The target is a hemerythrin-like domain-containing protein from Alphaproteobacteria.

Target sequence: MADIFDLLKQDHDKHRDLLRKLTDTQGDSDERKALFKAFAEDAVAHAKAEEQSLYAAMLNDPDLSDEGSHSTAEHKEIEDYIEELQDTDMSSPGWIATFKKLNHRYHHHIDEEEEETFAAAKEKFSEQKREELGEKFSKRKPAEKKEQEDAA

Starting minibinder sequence: RRYYRDRVSPEERERLRELLRNPEFEEQFRELLRNRGFDPELFENLSGEEIFDNIEEIYEDEEKMEEDLAFFLRRLERQAEEREQQ

Predicted structure:
């Protein structure tokens, strides 16, 4: 059974790779469009699934609720940057400026999760609970990704 | 509205400067800058002291700088504590 923290780290590594590749693109290219679409769809689905699994459990624990609230607020900031990028001409200087803000915020968020948030949650959640959360995440993320594809 | 953990006090800034004299910690700081998307040309030819002395110019955004420095100090303090307990 997959552990929630391992699943989240796997997605984070994928996102790091996509953001790195995006940083290397120039202008309004087909490559940039494809990479941004891949990142945006996966990152938003990841965030929604994480909120309905790990964060939901954290928000129900008095010792973890502040961490859960902080992480949820960072998701909102990230999703707002993604929406702004979707509404901005990709060849414009404004797109690049907003992308740099997204890149910084996202890396800070996933670094903080892996080094601090997950550690706090591991002190409270048993191995069985972590596997249950992993199952919830694994079912929810594909459903969230399909909702994004259907809305497009 | 930032949490207090997203800022560094003058005392914490001095402690970070002392920790960065360790070459292993300096290299971790360089890696953090690379991961945050900064162009390596901004710092690759600087010494660790020069990077820290010019960090405000490298970031250009004080909030982002404070946030990263605060996070990095917490990372290093955790590593130092782990080494003391071994």
């Amino acid at each position: 059974m997959a552990d929630i923290f391992d699943l989240l780290k796997q997605d984070h590594d994928k996102h790091r790779d996509l953001l790195r590749k995006l940083t290397d693109t120039q202008g309004d290219s087909d490559e940039r469009k494809a990479l941004f679409k891949a990142f945006a769809e996966d990152a938003v689905a990841h965030a929604k699934a994480e909120e309905q699994s790990l964060y939901a459990a954290m928000l129900n624990d008095p010792d973890l609720s502040d961490e859960g609230s902080h992480s949820t607020a960072e998701h909102k900031e990230i999703e707002d940057y993604i929406e702004e990028l979707q509404d901005t001409d990709m060849s414009s200087p404004g797109w690049i400026a907003t992308f740099k803000k997204l890149n910084h915020r996202y890396h800070h968020h996933i670094d903080e999760e892996e080094e601090e948030t997950f550690a706090a949650a591991k002190e409270k959640f048993s191995e069985q609970k972590r596997e249950e959360l992993g199952e919830k995440f694994s079912k929810r993320k594909p459903a969230e990704k399909k909702e994004q594809e259907d809305a497009a | 509205r930032r949490y207090y953990r997203d800022r560094v006090s003058p005392e914490e800034r001095e402690r970070l400067r002392e920790l960065l004299r360790n070459p292993e910690f300096e290299e971790q700081f360089r890696e953090l800058l690379r991961n945050r998307g900064f162009d390596p040309e901004l710092f690759e030819n600087l010494s660790g002291e020069e990077i820290f002395d010019n960090i405000e110019e490298i970031y250009e955004d004080e909030e982002k700088m404070e946030e990263d420095l605060a996070f990095f100090l917490r990372r290093l303090e955790r590593q130092a504590e782990e080494r003391e307990q071994q």

Every structure and outcome here is a computer prediction, not a laboratory measurement.

## Trial 1: F71V

Each trial alters the template, the best design so far, which begins as the starting minibinder. Its F71, on helix 4, lies against the target's D111, E112, E115 and E116. With F71V, the result is predicted to be a looser binder. Valine loses touch with E116, and binder R74 loses its salt bridge to E112. Although binder helix 2 gains contacts with target R20, the smaller side chain probably covers the acidic patch less well.

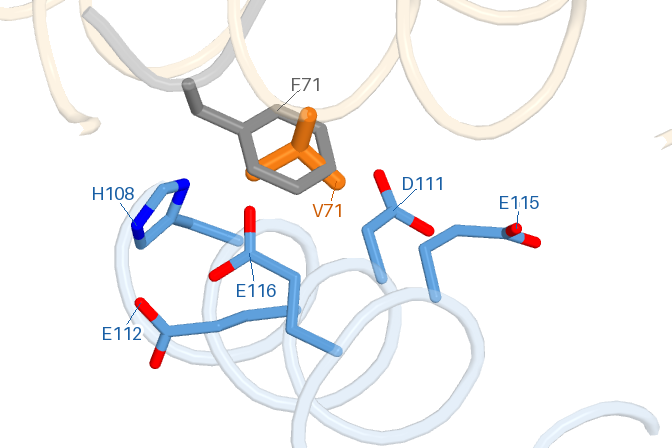
F71V, with the old side chain in gray, the new one in orange and target H108, D111, E112, E115 and E116 in blue. Each close-up shows one of several predicted models, with close polar atoms joined by dashes; only those that persist from model to model count as bonds in the text.

## Trial 2: R5L, K64Q, R78Y

In the template, loop residue R5 pairs with target E67 and E112 and touches H70, K64 rests on target H104, and R78 pairs with target E115 and E116. In this model, R5L, K64Q and R78Y appear to leave the binder far worse at binding. No reliable bound arrangement emerges. Removing so much positive charge opposite an acidic surface is a plausible cause.

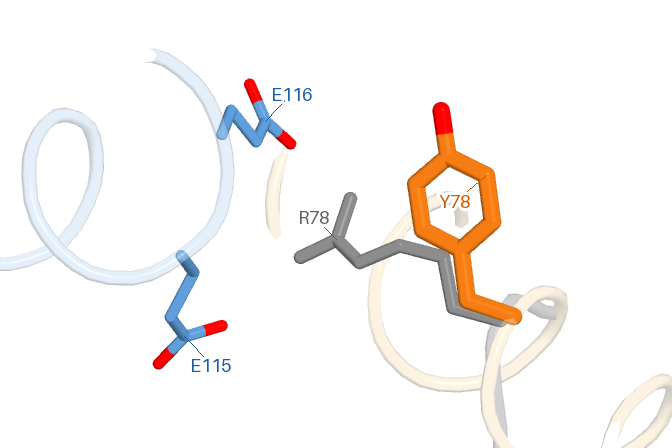
R78Y, laid onto the template's pose, near target E115 and E116.

## Trial 3: R5K, E67D, R75M

The binder's own E67 forms a salt bridge with target R105, its R75 with target E115, and its R5 with target E67 and E112. Together, R5K, E67D and R75M make predicted binding far weaker. The binder sits differently, with D67 meeting target H70 and A73, while K5 and M75 find no lasting partner. The original charge pairs may help set its position.

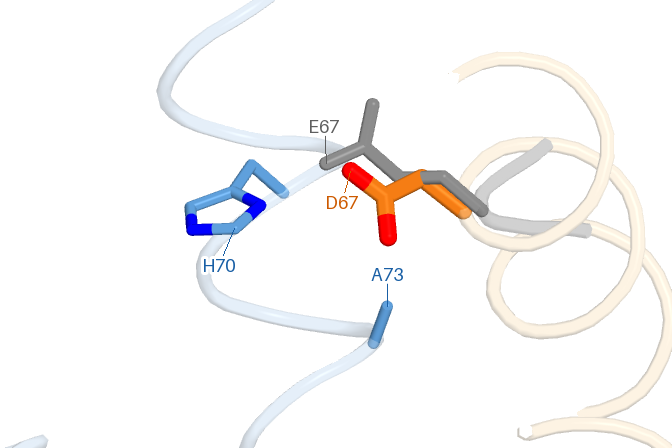
E67D near target H70 and A73, with the template laid onto the variant's pose.

## Trial 4: R36M

R36, on binder helix 2, lies along target H104, H107 and H108, forms a salt bridge with D111 and makes a backbone hydrogen bond with N103. The R36M variant is predicted to associate less readily than the template. Methionine keeps the histidine contacts but drops the links to D111 and N103, suggesting that a long nonpolar chain does only part of arginine's job.

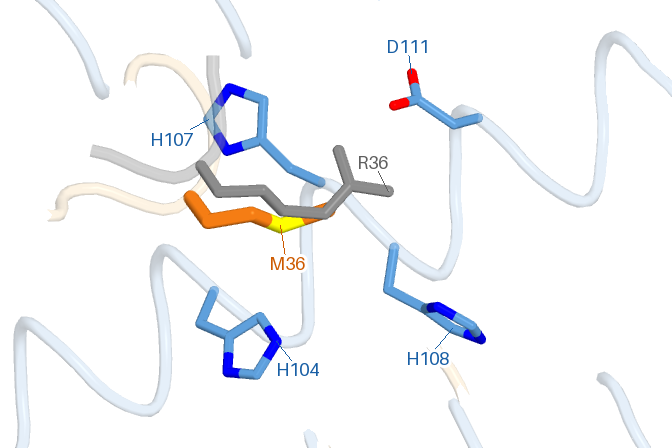
R36M beside target H104, H107, H108 and D111.

## Trial 5: Y59K

Y59, on binder helix 3, only grazes target H104. Y59K gives what is expected to be a looser binder. The lysine has no consistent target partner. Binder K64 picks up target E77 and R105, while binder R36 loses its backbone bond with target N103, so the cost may be indirect.

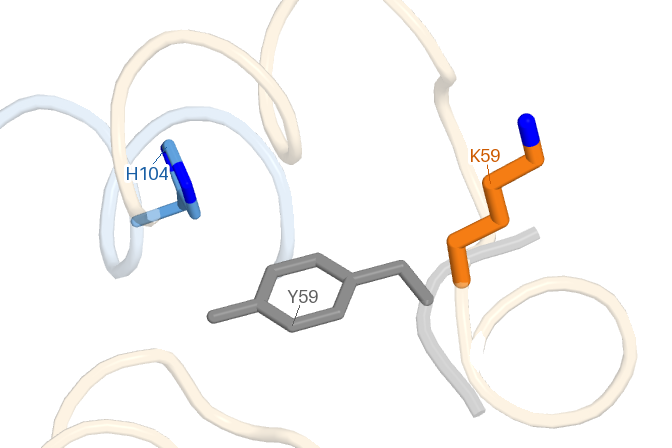
Y59K near target H104.

## Trial 6: F71W

Binder F71 spans target D111, E112, E115 and E116. In the model, F71W leaves the design far worse at binding. Tryptophan misses E116, and binder R36 loses its bond with target N103, though binder D68 gains one with target H108. With both a smaller and a larger residue faring worse, shape seems to matter, but these modest contact changes don't explain the size of the drop.

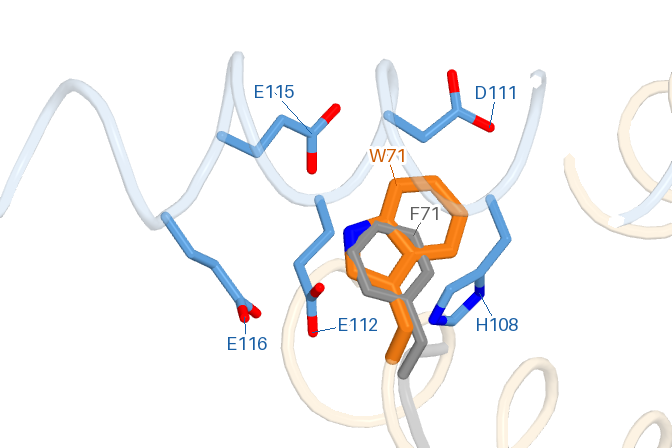
F71W beside target H108, D111, E112, E115 and E116.

## Trial 7: F71M, R74Q, R78E

Binder F71, R74 and R78 share the acidic patch formed by target E112, E115 and E116. F71M, R74Q and R78E make computed binding far weaker, and the binder can no longer be placed with confidence. One arginine's charge is removed and the other's reversed, which likely turns attraction into repulsion.

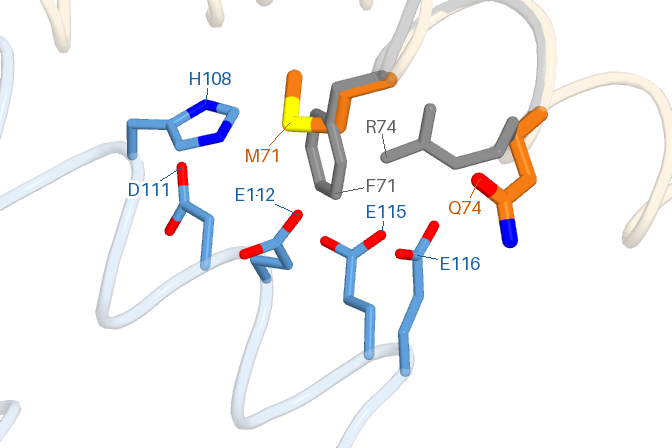
F71M and R74Q, laid onto the template's pose, near target D111, E112, E115 and E116.

## Trial 8: E67Q, F71Y, R75Y

Binder E67 and R75 pair with target R105 and E115, on either side of F71 and its acidic patch. With E67Q, F71Y and R75Y, the variant is predicted to associate far less readily. Its position is uncertain. Neither glutamine nor tyrosine can sustain those salt bridges, which may account for the loss.

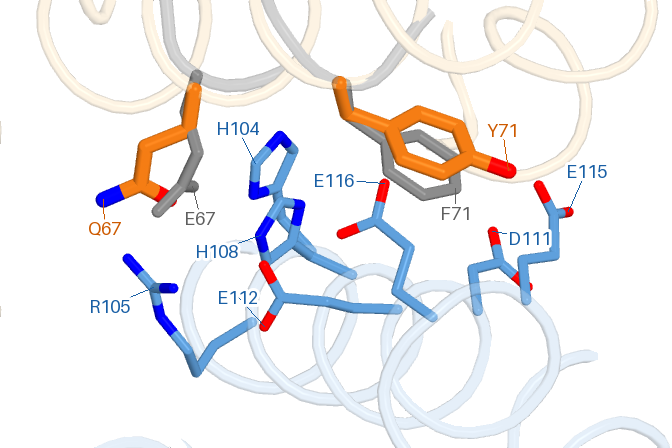
F71Y and E67Q, laid onto the template's pose, near target R105, H108, D111, E112 and E115.

## Trial 9: R36Q, E67N, R78K

Binder R36 pairs with target D111, binder E67 with target R105, and binder R78 with target E115 and E116. R36Q, E67N and R78K yield a far looser binder in the prediction, with no dependable docking. Neutralizing charges on both contacting helices is a likely cause, though lysine's share can't be separated.

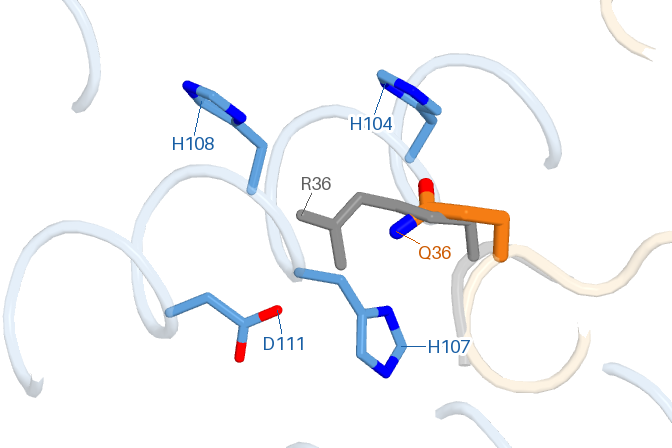
R36Q, laid onto the template's pose, near target H104, H107, H108 and D111.

## Trial 10: R5Q, R36K, K64P

Binder R5 reaches target E67 and E112, R36 spans the target's histidines and D111, and K64 touches target H104. In this model, R5Q, R36K and K64P appear to leave the binder worse at binding. Q5 disengages, while P64 still meets H104. K36 keeps target N103, H104 and H107 but loses H108 and D111, hinting that lysine can't replace arginine's broad tip. Proline may also strain helix 4.

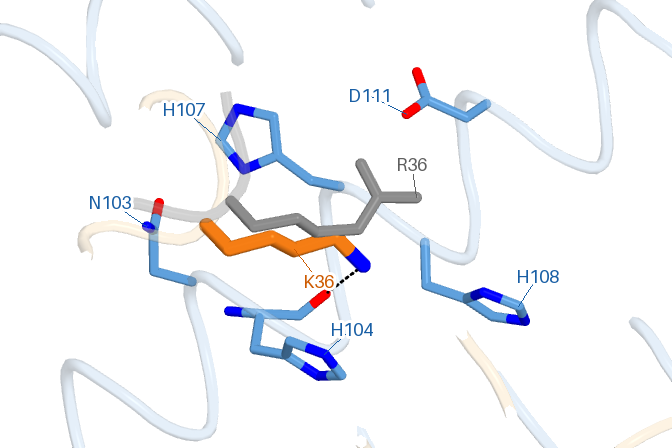
R36K beside target N103, H104, H107, H108 and D111.

## Trial 11: R36T, F71K, R78M

Between them, binder R36, F71 and R78 cover the target helix from N103 to E116. R36T, F71K and R78M make predicted binding far weaker. There is no trustworthy complex to inspect, but losing the ring and both arginines probably removes support along the whole site.

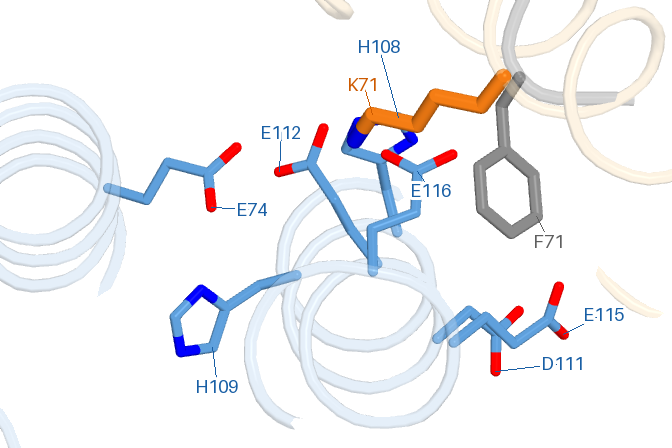
F71K, laid onto the template's pose, near target H108, D111, E112, E115 and E116.

## Trial 12: R36S, F71V, R78K

Binder R36 lies across the target's histidines, with F71 and R78 on its acidic patch. The variant carrying R36S, F71V and R78K is expected to associate far less readily, and its placement is unresolved. F71V alone costs less, so the short serine, the lysine or both probably add to the damage.

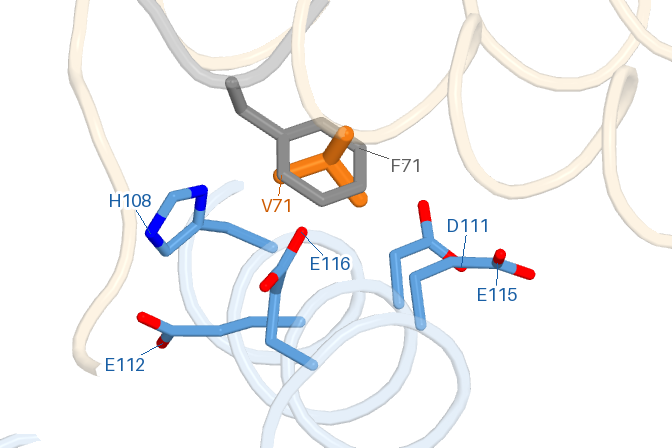
F71V with target H108, D111, E112, E115 and E116.

## Trial 13: R5Q, N35D, E67D

Binder R5 pairs with target E67 and E112, binder N35 brushes target N103 and H107, and binder E67 meets target R105 and H108. R5Q, N35D and E67D produce what is modelled as a looser binder. Q5 lets go, D35 gains a backbone hydrogen bond with H107, and D67 keeps its partners. The shorter acid may pair less comfortably, but the contacts single out no cause.

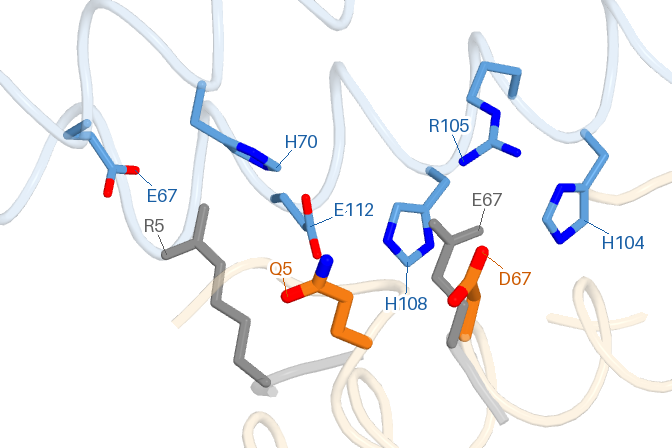
Binder E67D and R5Q with target E67, H70, R105, H108 and E112.

## Trial 14: Y3F

Y3 sits in a binder loop without a persistent target contact. In the model, Y3F leaves the design about as good at binding, and the template stays. Phenylalanine finds no partner either, so the missing hydroxyl presumably had little to do at this interface.

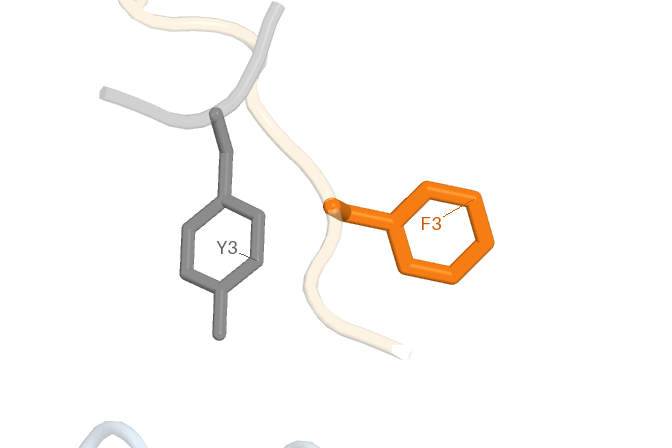
Y3F, with the template laid onto the variant's pose and no target residue close enough to draw.

## Trial 15: R5P, R30K, F52L

Binder R5 contacts target E67, H70 and E112, whereas R30 on helix 2 and F52 on helix 3 have no regular target partners. R5P, R30K and F52L make little difference to predicted binding and are not kept. None of the new residues engages the target, but binder N35 gains a backbone bond with target N103, and R75 a salt bridge with target D111. R5's contacts seem dispensable, or at least replaceable.

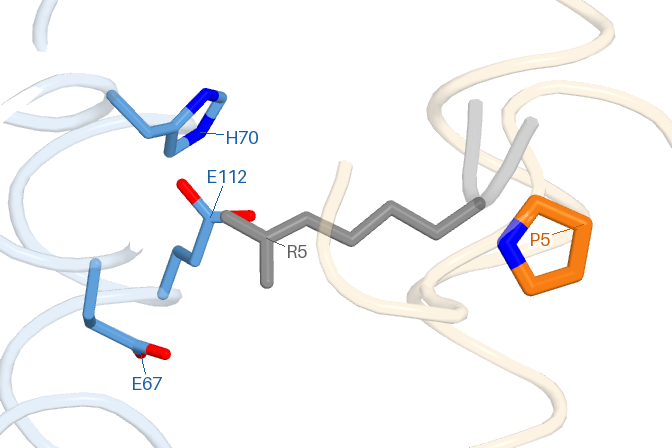
R5P near target E67, H70 and E112.

## Trial 16: K64F

K64, on binder helix 4, touches only target H104. The K64F variant is predicted to associate more readily and becomes the template. Phenylalanine nestles against target K101, H104 and R105, while binder Y59 settles onto H104 and binder D68 gains a hydrogen bond with target H108. The ring probably suits the histidine and the hydrocarbon stems of the target's lysine and arginine, and it removes a positive charge from beside them.

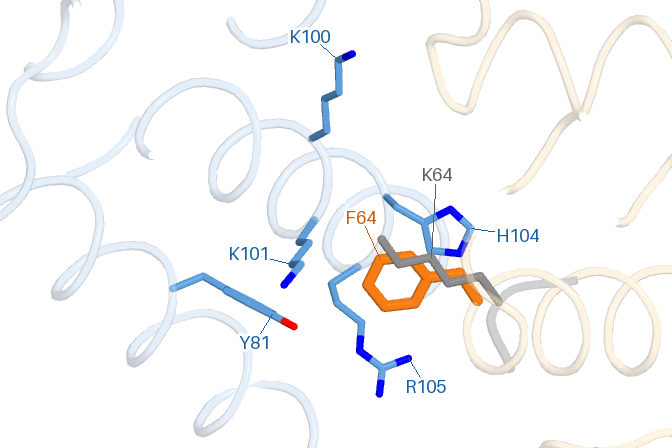
K64F among target Y81, K100, K101, H104 and R105.

## Trial 17: D6S, E67R, F71K

In the new template, binder D6 sits near the similarly charged target E112, binder E67 pairs with target R105, and F71 covers target H108 and the acidic patch. D6S, E67R and F71K give a far looser binder by prediction, with no clear bound position. R67 would face the positive R105, and that repulsion plus the lost ring likely outweighs any relief at position 6.

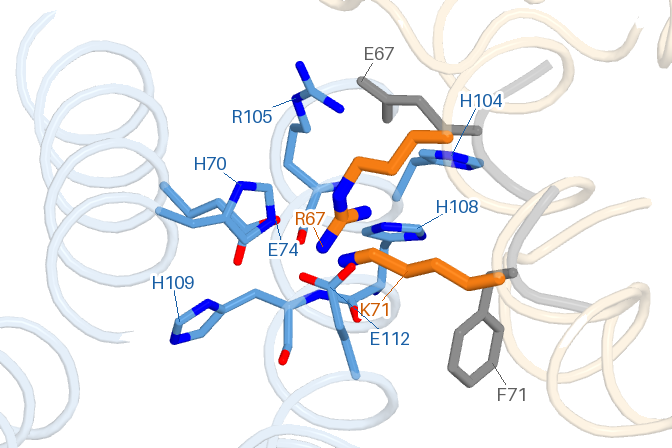
F71K and E67R, laid onto the template's pose, near target H104, R105, H108 and E112.

## Trial 18: N35D

N35, on binder helix 2, skims target H107. In this model, N35D appears to leave binding roughly unchanged, so it is not carried forward. Aspartate gains a backbone hydrogen bond with H107, apparently worth little. This suggests that the other substitutions drive the loss in trial 13, although the template differs.

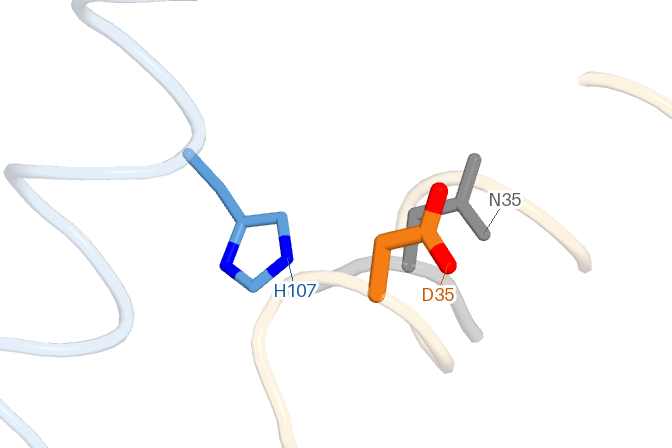
N35D beside target H107.

## Trial 19: R2N, D6T, S47T

All three positions lie in binder loops: R2 touches target H70, D6 is close to target E112, and S47 has no stable target contact. R2N, D6T and S47T make predicted binding stronger, and all are kept. T6 just brushes H70, while N2 and T47 have no settled partners. Binder R5 loses its salt bridge with target E67, and R36 its bond with target N103. Relief of the repulsion between D6 and E112 could explain the gain, but no variant isolates it.

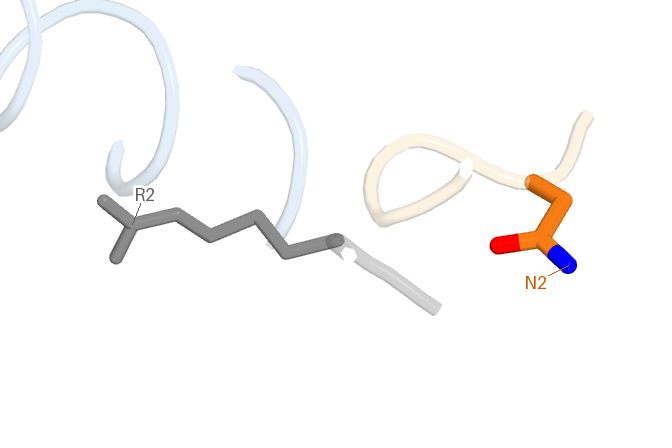
R2N, with the previous template laid onto the variant's pose and no target residue close enough to draw.

## What this target wants

The best design carries R2N, D6T, S47T and K64F. Its interface is confidently modelled, and it is predicted to bind better than the starting minibinder.

Final sequence: RNYYRTRVSPEERERLRELLRNPEFEEQFRELLRNRGFDPELFENLTGEEIFDNIEEIYEDEEFMEEDLAFFLRRLERQAEEREQQ

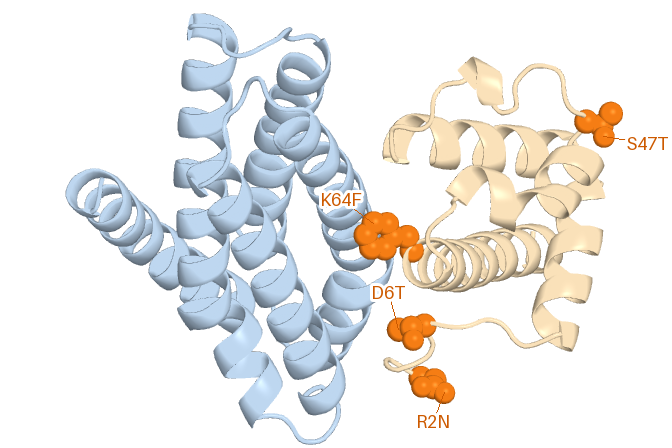
The final complex, with the target in pale blue, the binder in pale orange and the substituted side chains as orange spheres.

The predictions favor a binder that follows the changing chemistry of the target's helix from K101 to E116. At the basic end, they favor phenylalanine over lysine at binder position 64, against target K101, H104 and R105. Nearby, binder E67 supplies an acid for R105, binder D68 hydrogen bonds with target H104 and H108, and binder F38 and Y59 add rings around H104.

In the middle, they favor arginine at binder position 36, which both lies along the histidines and pairs with target D111. At the acidic end, they favor phenylalanine at 71, with binder R74, R75 and R78 facing target E112, E115 and E116. The case for those three arginines and for binder E67 is less direct, since they change only in combinations.

The loop near the binder's start looks more forgiving, though its Y3 and Y4 end up against target D66, and it may be better without an acid near target E112. The changes to avoid, by these predictions, are shrinking or enlarging F71, replacing R36, and stripping or reversing the charges that pair helix 4 with the target.